# Mutating a nanobody against the uL11 C-terminal domain

An aspartate on an exposed strand marks this site, offering both its carboxylate and its backbone as hydrogen-bonding partners. It belongs to our target, a large ribosomal subunit protein uL11 C-terminal domain-containing protein, and the binder is a nanobody.

Target sequence: MPVIVTVDTDTKDFKVEIGTPTVAALIAKETGIEKGSKMPGKEMAGDISFDSLVKVARLKMPSLKVKSLKSAVKTVIGTCVSMGISIDGKNPKEVLAEIDSGKYDDYLEKAT

Starting nanobody: QVQLQESGGGLVQAGGSLRLSCAASGRSLSDYIMGWYRQAPGKEREFVATISWDGWAYYADSVKGRFTISRDNAKNTVYLQMNSLKPEDTAVYYCAAVLTGSNRVLRSPGSYDYWGQGTQVTVSS

Structure prediction before any mutation:
Amino acid sequence: MPVIVTVDTDTKDFKVEIGTPTVAALIAKETGIEKGSKMPGKEMAGDISFDSLVKVARLKMPSLKVKSLKSAVKTVIGTCVSMGISIDGKNPKEVLAEIDSGKYDDYLEKAT
Amino acid sequence: QVQLQESGGGLVQAGGSLRLSCAASGRSLSDYIMGWYRQAPGKEREFVATISWDGWAYYADSVKGRFTISRDNAKNTVYLQMNSLKPEDTAVYYCAAVLTGSNRVLRSPGSYDYWGQGTQVTVSS
């Protein structure tokens, strides 16, 4: 089970909980990165398939408090932007725009 | 199958520039993520740069600001412009490719399925 670490920046205290994996950790697992101290920051170069990205979104839907798979997918894409992860070889910002235009609506309905 | 061939290596003085080319045959590079790696004698192959098919690029910290990766999909070619060269840049430079959507860490040489033969770059003091 992944560990959730909550840090109070004012007191520097830590709160450690057993919980669902973070979006970043799930992306790292799908792309073959070991979690923990080897989790790269915003400079990681990687590529994830759209199918695997949707799998991550489905796993995180309960934690994300969103009402649709489309909304969950958009949240995961935001993490890809910060992690430096392309989606099917495309810039995640371009994929986000394609989702907003409805390009993936049929696919996402079938995956729901 | 894609076949890759690097060119443009050679001997250059420190502070100089070189432009490497990687020509592909067999298949179009339009569905591939491309990378440049280098290997100095006695060292492991080291990540230099990677570029998505749409031009989104990442660089190793050691070359950031000095090297620029680019691609011309119409010419089926990837380039590495190397400026402000240092003796530490001396290595055999390899071009590599992997199909998009492969769930890969692009900084790892094990993530790439196709490799060129390499071209020697030597930077003298």
């Amino acid at each position: 089970m992944p560990v959730i670490v909550t840090v109070d920046t004012d007191t520097k205290d830590f709160k450690v909980e057993i919980g669902t994996p973070t979006v970043a950790a799930l992306i790292a697992k799908e792309t073959g990165i070991e979690k923990g101290s080897k989790m790269p920051g915003k400079e990681m170069a990687g590529d994830i398939s759209f199918d695997s990205l949707v799998k991550v979104a489905r796993l995180k839907m309960p934690s994300l408090k969103v009402k649709s798979l489309k909304s969950a997918v958009k949240t995961v894409i935001g993490t890809c932007v910060s992690m430096g992860i392309s989606i099917d070889g495309k810039n995640p910002k371009e994929v986000l725009a394609e989702i907003d235009s409805g390009k993936y609506d049929d696919y996402l309905e079938k995956a729901t | 199958q894609v076949q890759l061939q690097e060119s443009g290596g050679g001997l250059v003085q420190a502070g100089g520039s070189l432009r490497l080319s990687c020509a592909a045959s067999g298949r179009s590079l339009s569905d591939y993520i491309m990378g440049w790696y280098r290997q100095a004698p006695g060292k492991e192959r080291e990540f230099v740069a990677t570029i998505s098919w749409d031009g989104w690029a990442y660089y190793a910290d050691s070359v950031k600001g000095r090297f620029t990766i680019s691609r011309d999909n119409a010419k089926n070619t990837v380039y590495l412009q190397m400026n402000s060269l240092k003796p530490e840049d001396t290595a055999v430079y390899y071009c590599a490719a992997v199909l998009t959507g492969s769930n890969r860490v692009l900084r790892s040489p094990g993530s790439y399925d196709y490799w060129g033969q390499g071209t020697q770059v030597t930077v003298s003091s």

All structures and binding effects here come from computational prediction, with no laboratory measurement behind them. Numbering runs sequentially along each chain and follows no antibody scheme.

The aspartate is target D47. In the starting model, CDR3 runs along target A45 to S49, while CDR2 covers much of target G84 to P92. Each mutant is built on the running best and compared with it, and its mutations are kept only if it comes out ahead. Mutated residues always belong to the binder.

## W56H and N103F

W56 in CDR2 lies against target G84, I85, S86, N91 and P92. N103 in CDR3 hydrogen-bonds to target D47, S49 and S52. Replacing both is expected to hurt binding, and the mutant cannot be placed reliably. Histidine may cover too little surface, or phenylalanine may suit a polar spot badly.

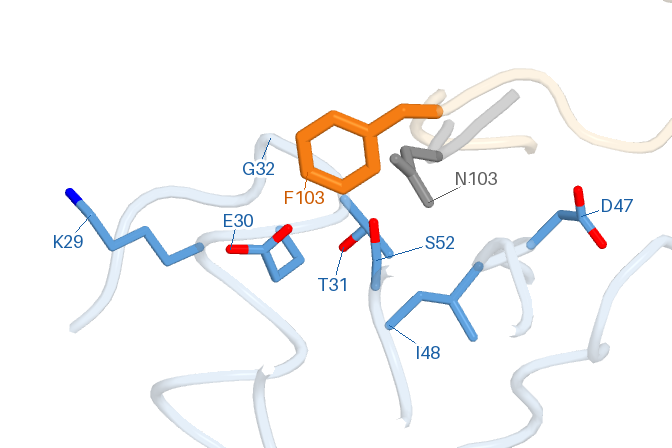
N103F laid onto the earlier pose, with the old side chain gray, the new one orange and target residues, including E30, D47 and S52, blue. Dashes in these pictures mark polar contacts in a single prediction; a bond that most other predictions lack is treated as absent in the text.

## S102D and L106Y

In CDR3, the backbone of S102 bonds to target D47, while L106 pairs backbones with target A45 and covers A45 to D47. Predicted affinity falls. No dependable complex emerges, so I can only suspect repulsion between aspartates or crowding by the tyrosine.

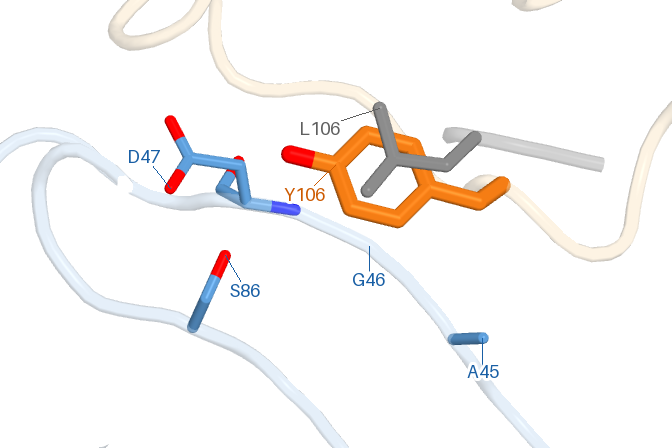
L106Y beside target A45, G46, D47 and S86.

## T50A and Y58N

T50 in CDR2 grazes target A45, and Y58 rests on target A45 and G84. Predicted affinity is essentially unchanged, so the start remains the running best. A50 has no persistent partner, while N58 meets target E43 and bonds to the M44 backbone. Binder D54 leaves target K90, and the gains and losses perhaps cancel.

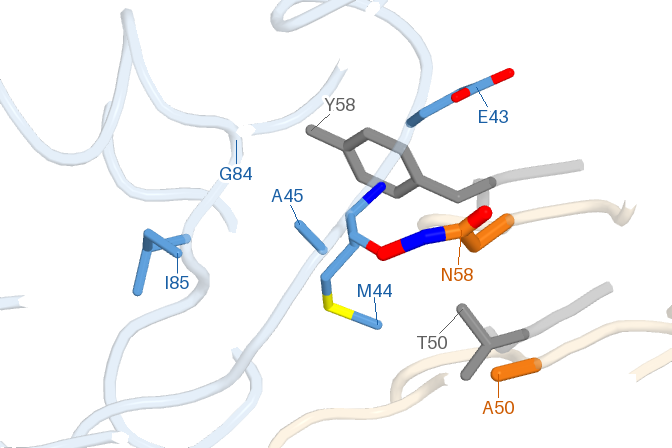
Y58N and T50A with target E43, M44, A45 and G84.

## W53T

W53 in CDR2 leans on target G89 and K90 and hydrogen-bonds to the G89 backbone. With threonine here, predicted affinity rises sharply, and this becomes the running best. T53 bonds to the target G89 backbone through both its side chain and its own main chain, and binder D54 now settles against target N91. A small polar residue probably lets the loops approach more closely than the indole allows.

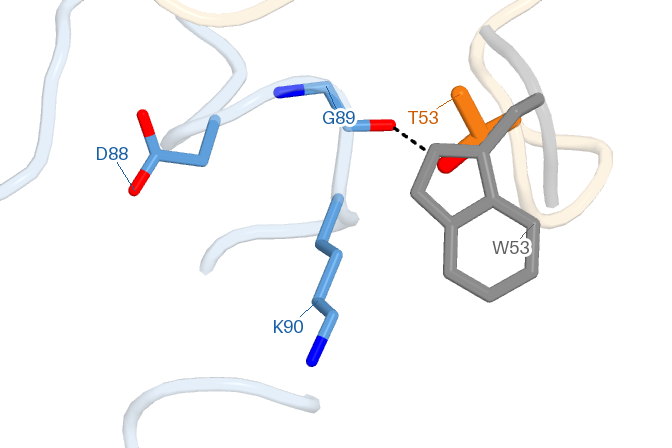
W53T next to target D88, G89 and K90.

## N103G

N103 pairs backbones with target D47, touches I48 and bonds to target S49 and S52. The mutant is a much poorer predicted binder. G103 only skims target E30, T31 and D47, and binder S102 also loses its bond to D47. Glycine removes the polar side chain and probably loosens the surrounding turn.

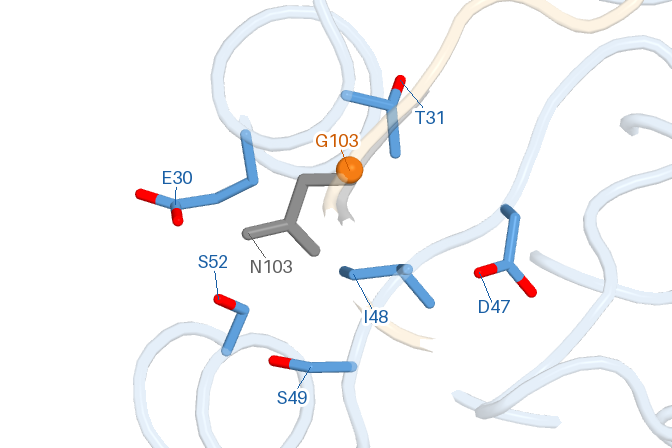
N103G among target E30, T31, D47, S49 and S52.

## L99Q and R104L

In CDR3, L99 makes no lasting contact with the target, and R104 pairs its backbone with target D47. These mutations are expected to reduce affinity. Q99 stays out of contact and L104 keeps the pairing, but binder G101, S102 and N103 lose their bonds to D47. The leucine now pressing on that aspartate may disturb the turn, though L99Q could also act indirectly.

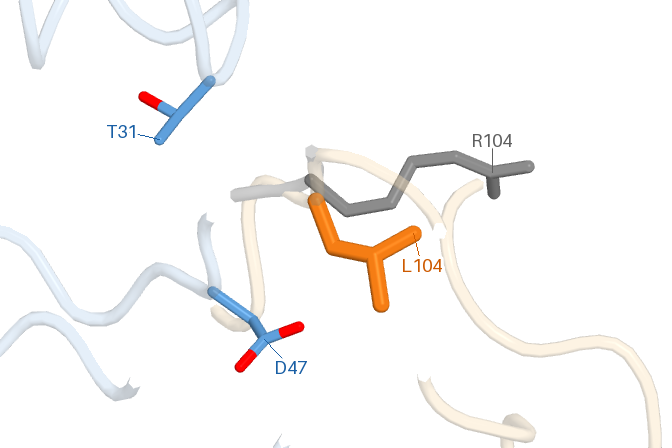
R104L near target T31 and D47.

## S52F

Binder S52 in CDR2 only brushes target G89. Predicted affinity falls steeply with phenylalanine. The ring reaches target M44, S86 and G89, but binder D54 stops packing against target K90 and N91, and binder W56 leaves G84. The added bulk seems to wedge CDR2 out of its seat.

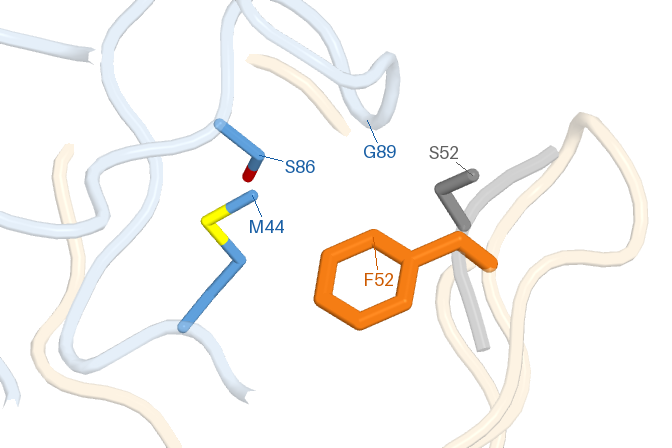
S52F with target M44, S86 and G89.

## I33L and T53N

Binder I33 in CDR1 spans target D47 and G89, and T53 bonds to the G89 backbone. The result is a poorer predicted binder. L33 retains only D47, and N53 touches G89 without hydrogen-bonding. A looser hold on G89 is the likely cost, and either mutation could contribute.

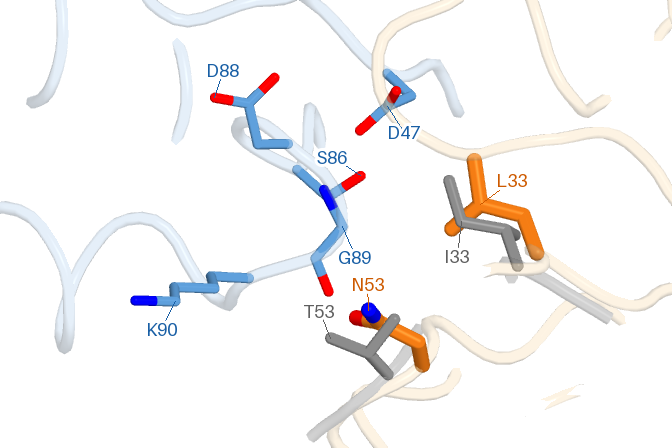
I33L and T53N facing target D47, D88, G89 and K90.

## I33T and G101A

Binder I33 sits against target D47 and G89, and the backbone of G101 in CDR3 bonds to D47. This pair is expected to hurt binding badly, and it yields no trustworthy pose. Threonine offers less nonpolar surface and alanine may strain the turn, but there are no contacts to check either idea against.

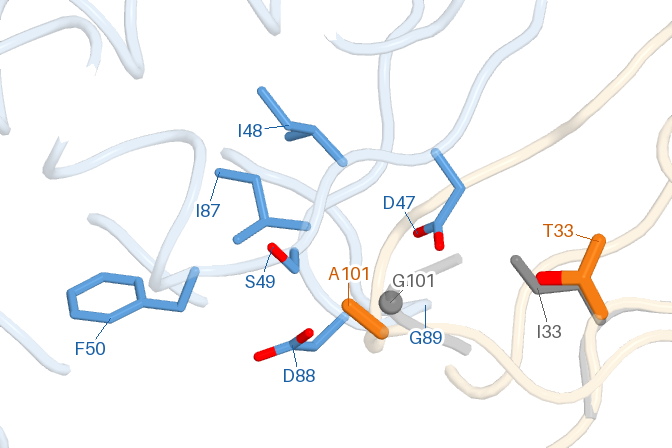
G101A and I33T superimposed on the earlier pose, near target D47, S49, D88 and G89.

## D54S and R107P

D54 in CDR2 lies against target K90 and N91 and bonds to the N91 backbone. R107 in CDR3 bonds to the target E43 backbone and touches M44. Predicted affinity drops. S54 makes only glancing contacts, and P107 rests on target A45. Both replacements probably lack the reach to keep the original hydrogen bonds.

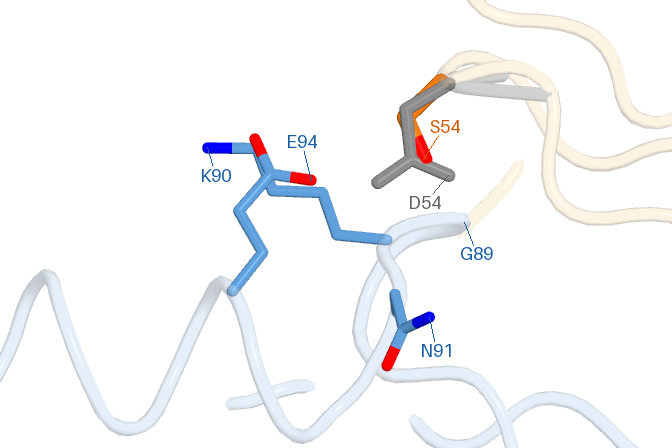
D54S alongside target G89, K90, N91 and E94.

## I33H and R107H

Binder I33 contacts target D47 and G89, and R107 contacts target E43 and M44. The two histidines are expected to reduce affinity. H33 keeps its partners and adds a hydrogen bond to D47, while H107 shifts to target A45, which binder Y58 and L106 no longer pack against. The new bond apparently does not repay the rearrangement.

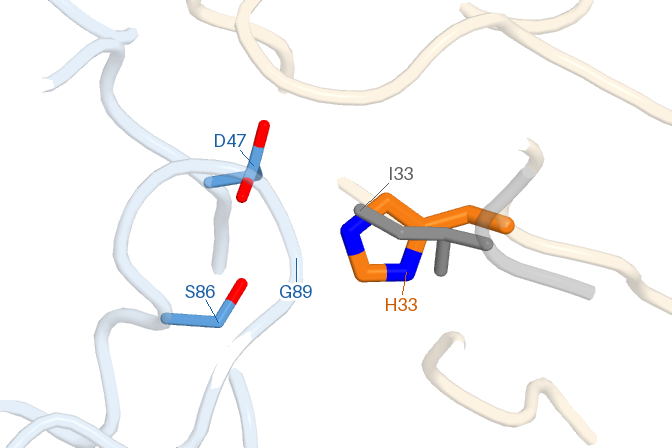
I33H beside target D47, S86 and G89.

## N103S and L106F

N103 engages target D47, I48, S49 and S52, and L106 covers target A45 to D47. This mutant is a poorer predicted binder. S103 keeps the bonds to D47 and S49 but gives up I48 and S52, while F106 retains all of leucine's partners. The contacts do not reveal which mutation carries the cost.

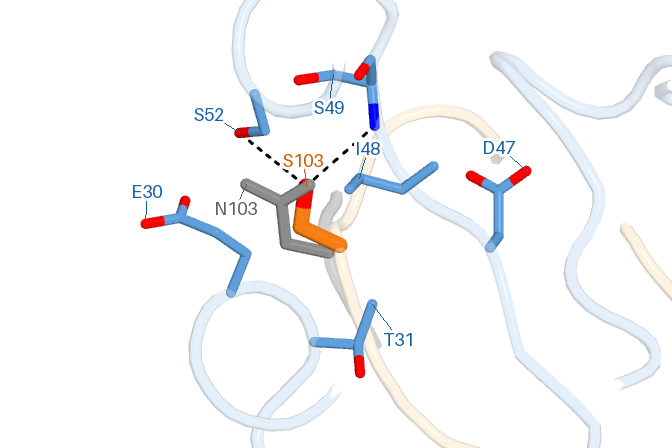
N103S with target D47, I48, S49 and S52.

## W56L and R107I

W56 covers target G84 to S86, N91 and P92, while R107 reaches target E43 and M44. Predicted affinity falls a long way, and the binding geometry becomes uncertain. Leucine presumably cannot match the broad indole face, and isoleucine has no side-chain hydrogen-bond donor, but the two effects cannot be separated.

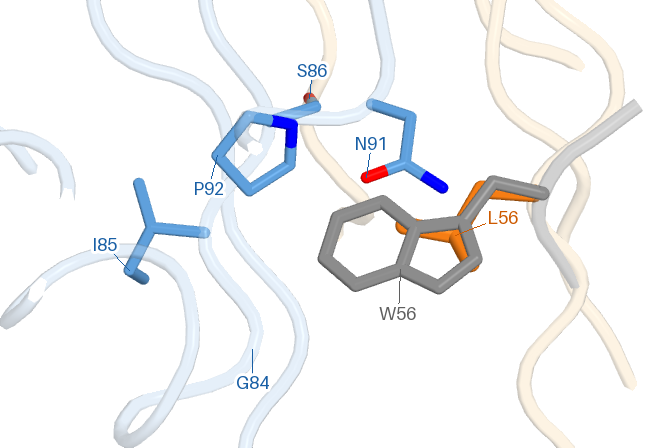
W56L placed on the earlier pose, against target G84, I85, S86, N91 and P92.

## T100R and V105P

In CDR3, T100 touches target D88 and G89, while V105 pairs backbones with target T31 and contacts target G32 and I33. Together these mutations are expected to enhance affinity greatly, and both join the running best. R100 forms a salt bridge with D88. P105 keeps the packing without the T31 bond, and binder S102 gains a side-chain bond to target D47. Charge pairing, a stiffer loop or both could explain the gain.

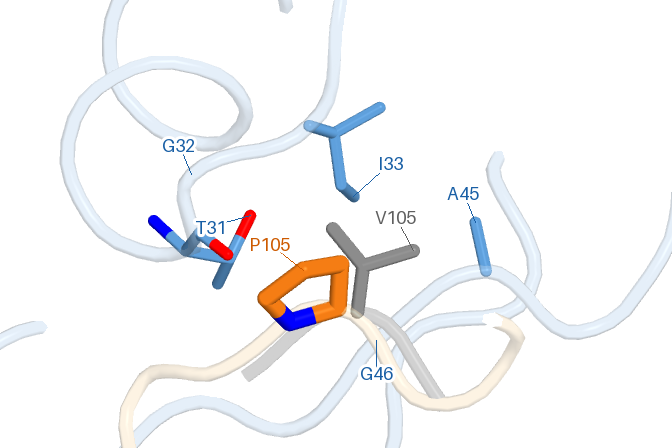
V105P beside target T31, G32 and I33.

## Y58G and N103S

Y58 now lies against target E43 and M44, and N103 bonds to target D47, S49 and S52. Predicted affinity rises, and both mutations are carried forward. G58 hardly meets the target, S103 keeps only the bond to the S49 backbone, and binder R100 loses its salt bridge. However, binder A57 now pairs backbones with target M44, and binder W56 bonds to the target K42 backbone. Removing the tyrosine may let that target loop draw closer, although neither mutation is tested alone.

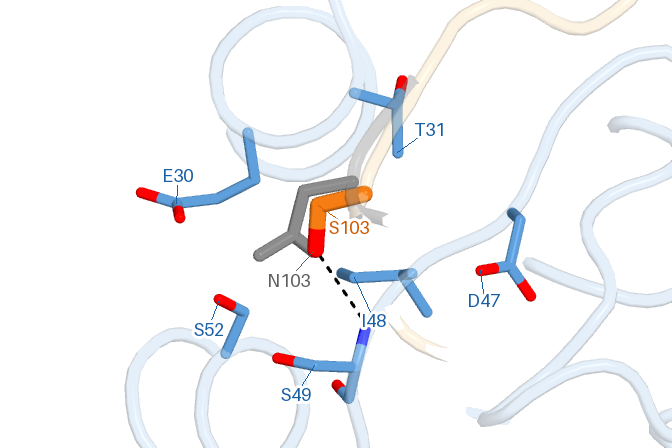
N103S amid target E30, T31, D47, S49 and S52.

## L106P

L106 runs along target M44 to D47 and pairs backbones with A45. Proline is expected to reduce affinity severely. P106 touches only M44 and G46, the A45 pairing disappears, and binder S102 loses its bond to D47. Proline has no amide hydrogen to donate, which probably makes it a bad partner for this stretch of exposed backbone.

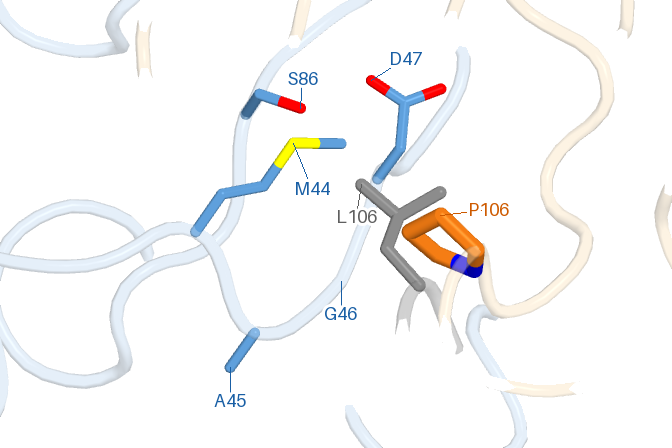
L106P along target M44, A45, G46 and D47.

## G101L and R104Y

G101 and R104 both hold target D47 through their backbones. The double mutant is a far poorer predicted binder. Y104 preserves its pairing, but L101 merely grazes target S49, and neither it nor binder S102 bonds to D47. I suspect the turn needs glycine, though both mutants at 101 carry a second change, and the earlier mutant containing R104L loses these same bonds.

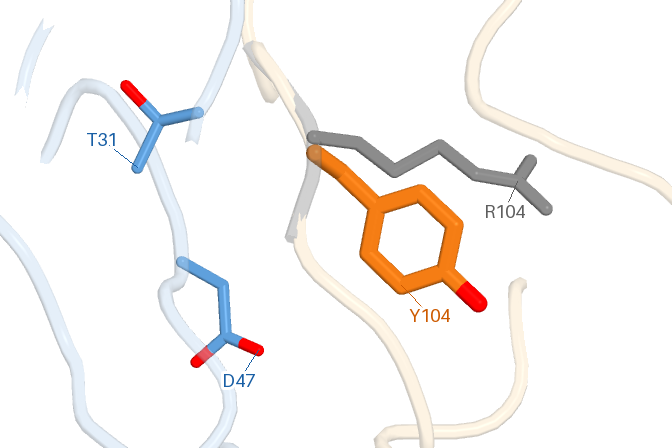
R104Y next to target T31 and D47.

## R100D and L106I

R100 rests on target D88, and L106 lines target M44 to D47. Predicted affinity falls heavily, leaving no reliable complex to inspect. Aspartate would put a negative charge beside D88, and beta-branched isoleucine may fit the strand less well than leucine. Both explanations remain conjecture.

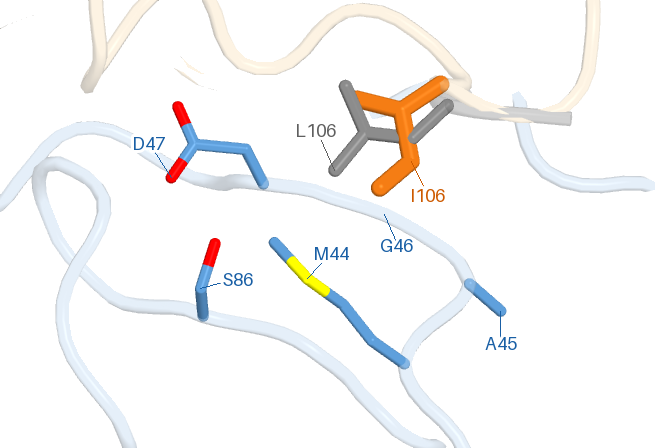
L106I overlaid on the earlier pose, with target M44, A45, G46 and D47.

## What this target wants from a binder

The best design overall carries W53T, Y58G, T100R, N103S and V105P. It is a far better predicted binder than the start, and its interface is modelled with confidence.

Final sequence: QVQLQESGGGLVQAGGSLRLSCAASGRSLSDYIMGWYRQAPGKEREFVATISTDGWAGYADSVKGRFTISRDNAKNTVYLQMNSLKPEDTAVYYCAAVLRGSSRPLRSPGSYDYWGQGTQVTVSS

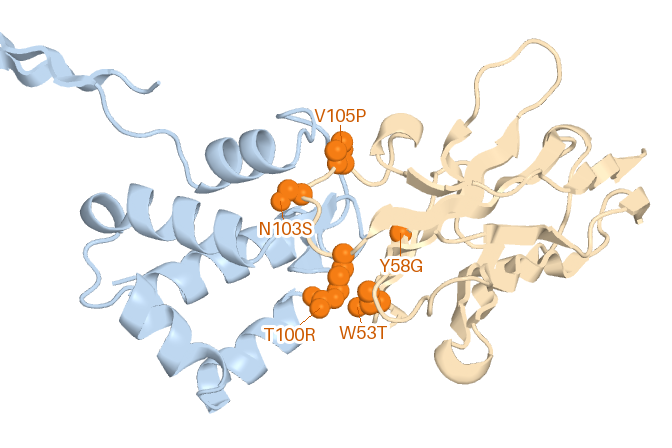
The whole final complex, with the target pale blue, the binder pale orange and the side chains that differ from the start as orange spheres.

The predictions favor a binder that hydrogen-bonds closely to the target's exposed backbone. In CDR3, that means a turn from G101 to R104 wrapped around target D47, with a small polar residue at 103 reaching target S49. Leucine is favored at 106, where it pairs with target A45. Arginine at 100 beside target D88 and proline at 105 against target G32 and I33 are favored as a pair, and R107 supplies a long, positive side chain for target E43.

In CDR2, the clearest preference is threonine at 53, against the target G89 backbone. The models also favor a small residue at 52, aspartate at 54 beside target K90 and N91, and a broad tryptophan at 56. Glycine at 58, introduced with serine at 103, accompanies backbone pairing with target M44. In CDR1, binder I33 provides nonpolar packing across target M44, D47 and G89.

The single mutations argue against bulky rings at 52 and 53, glycine at 103 and proline at 106. Less directly, the double mutants caution against acidic residues near target D47 or D88, and against replacing binder I33, W56, G101, R104 or R107. Across the series, new side-chain contacts seldom raise predicted affinity when they cost the hydrogen bonds that seat these loops.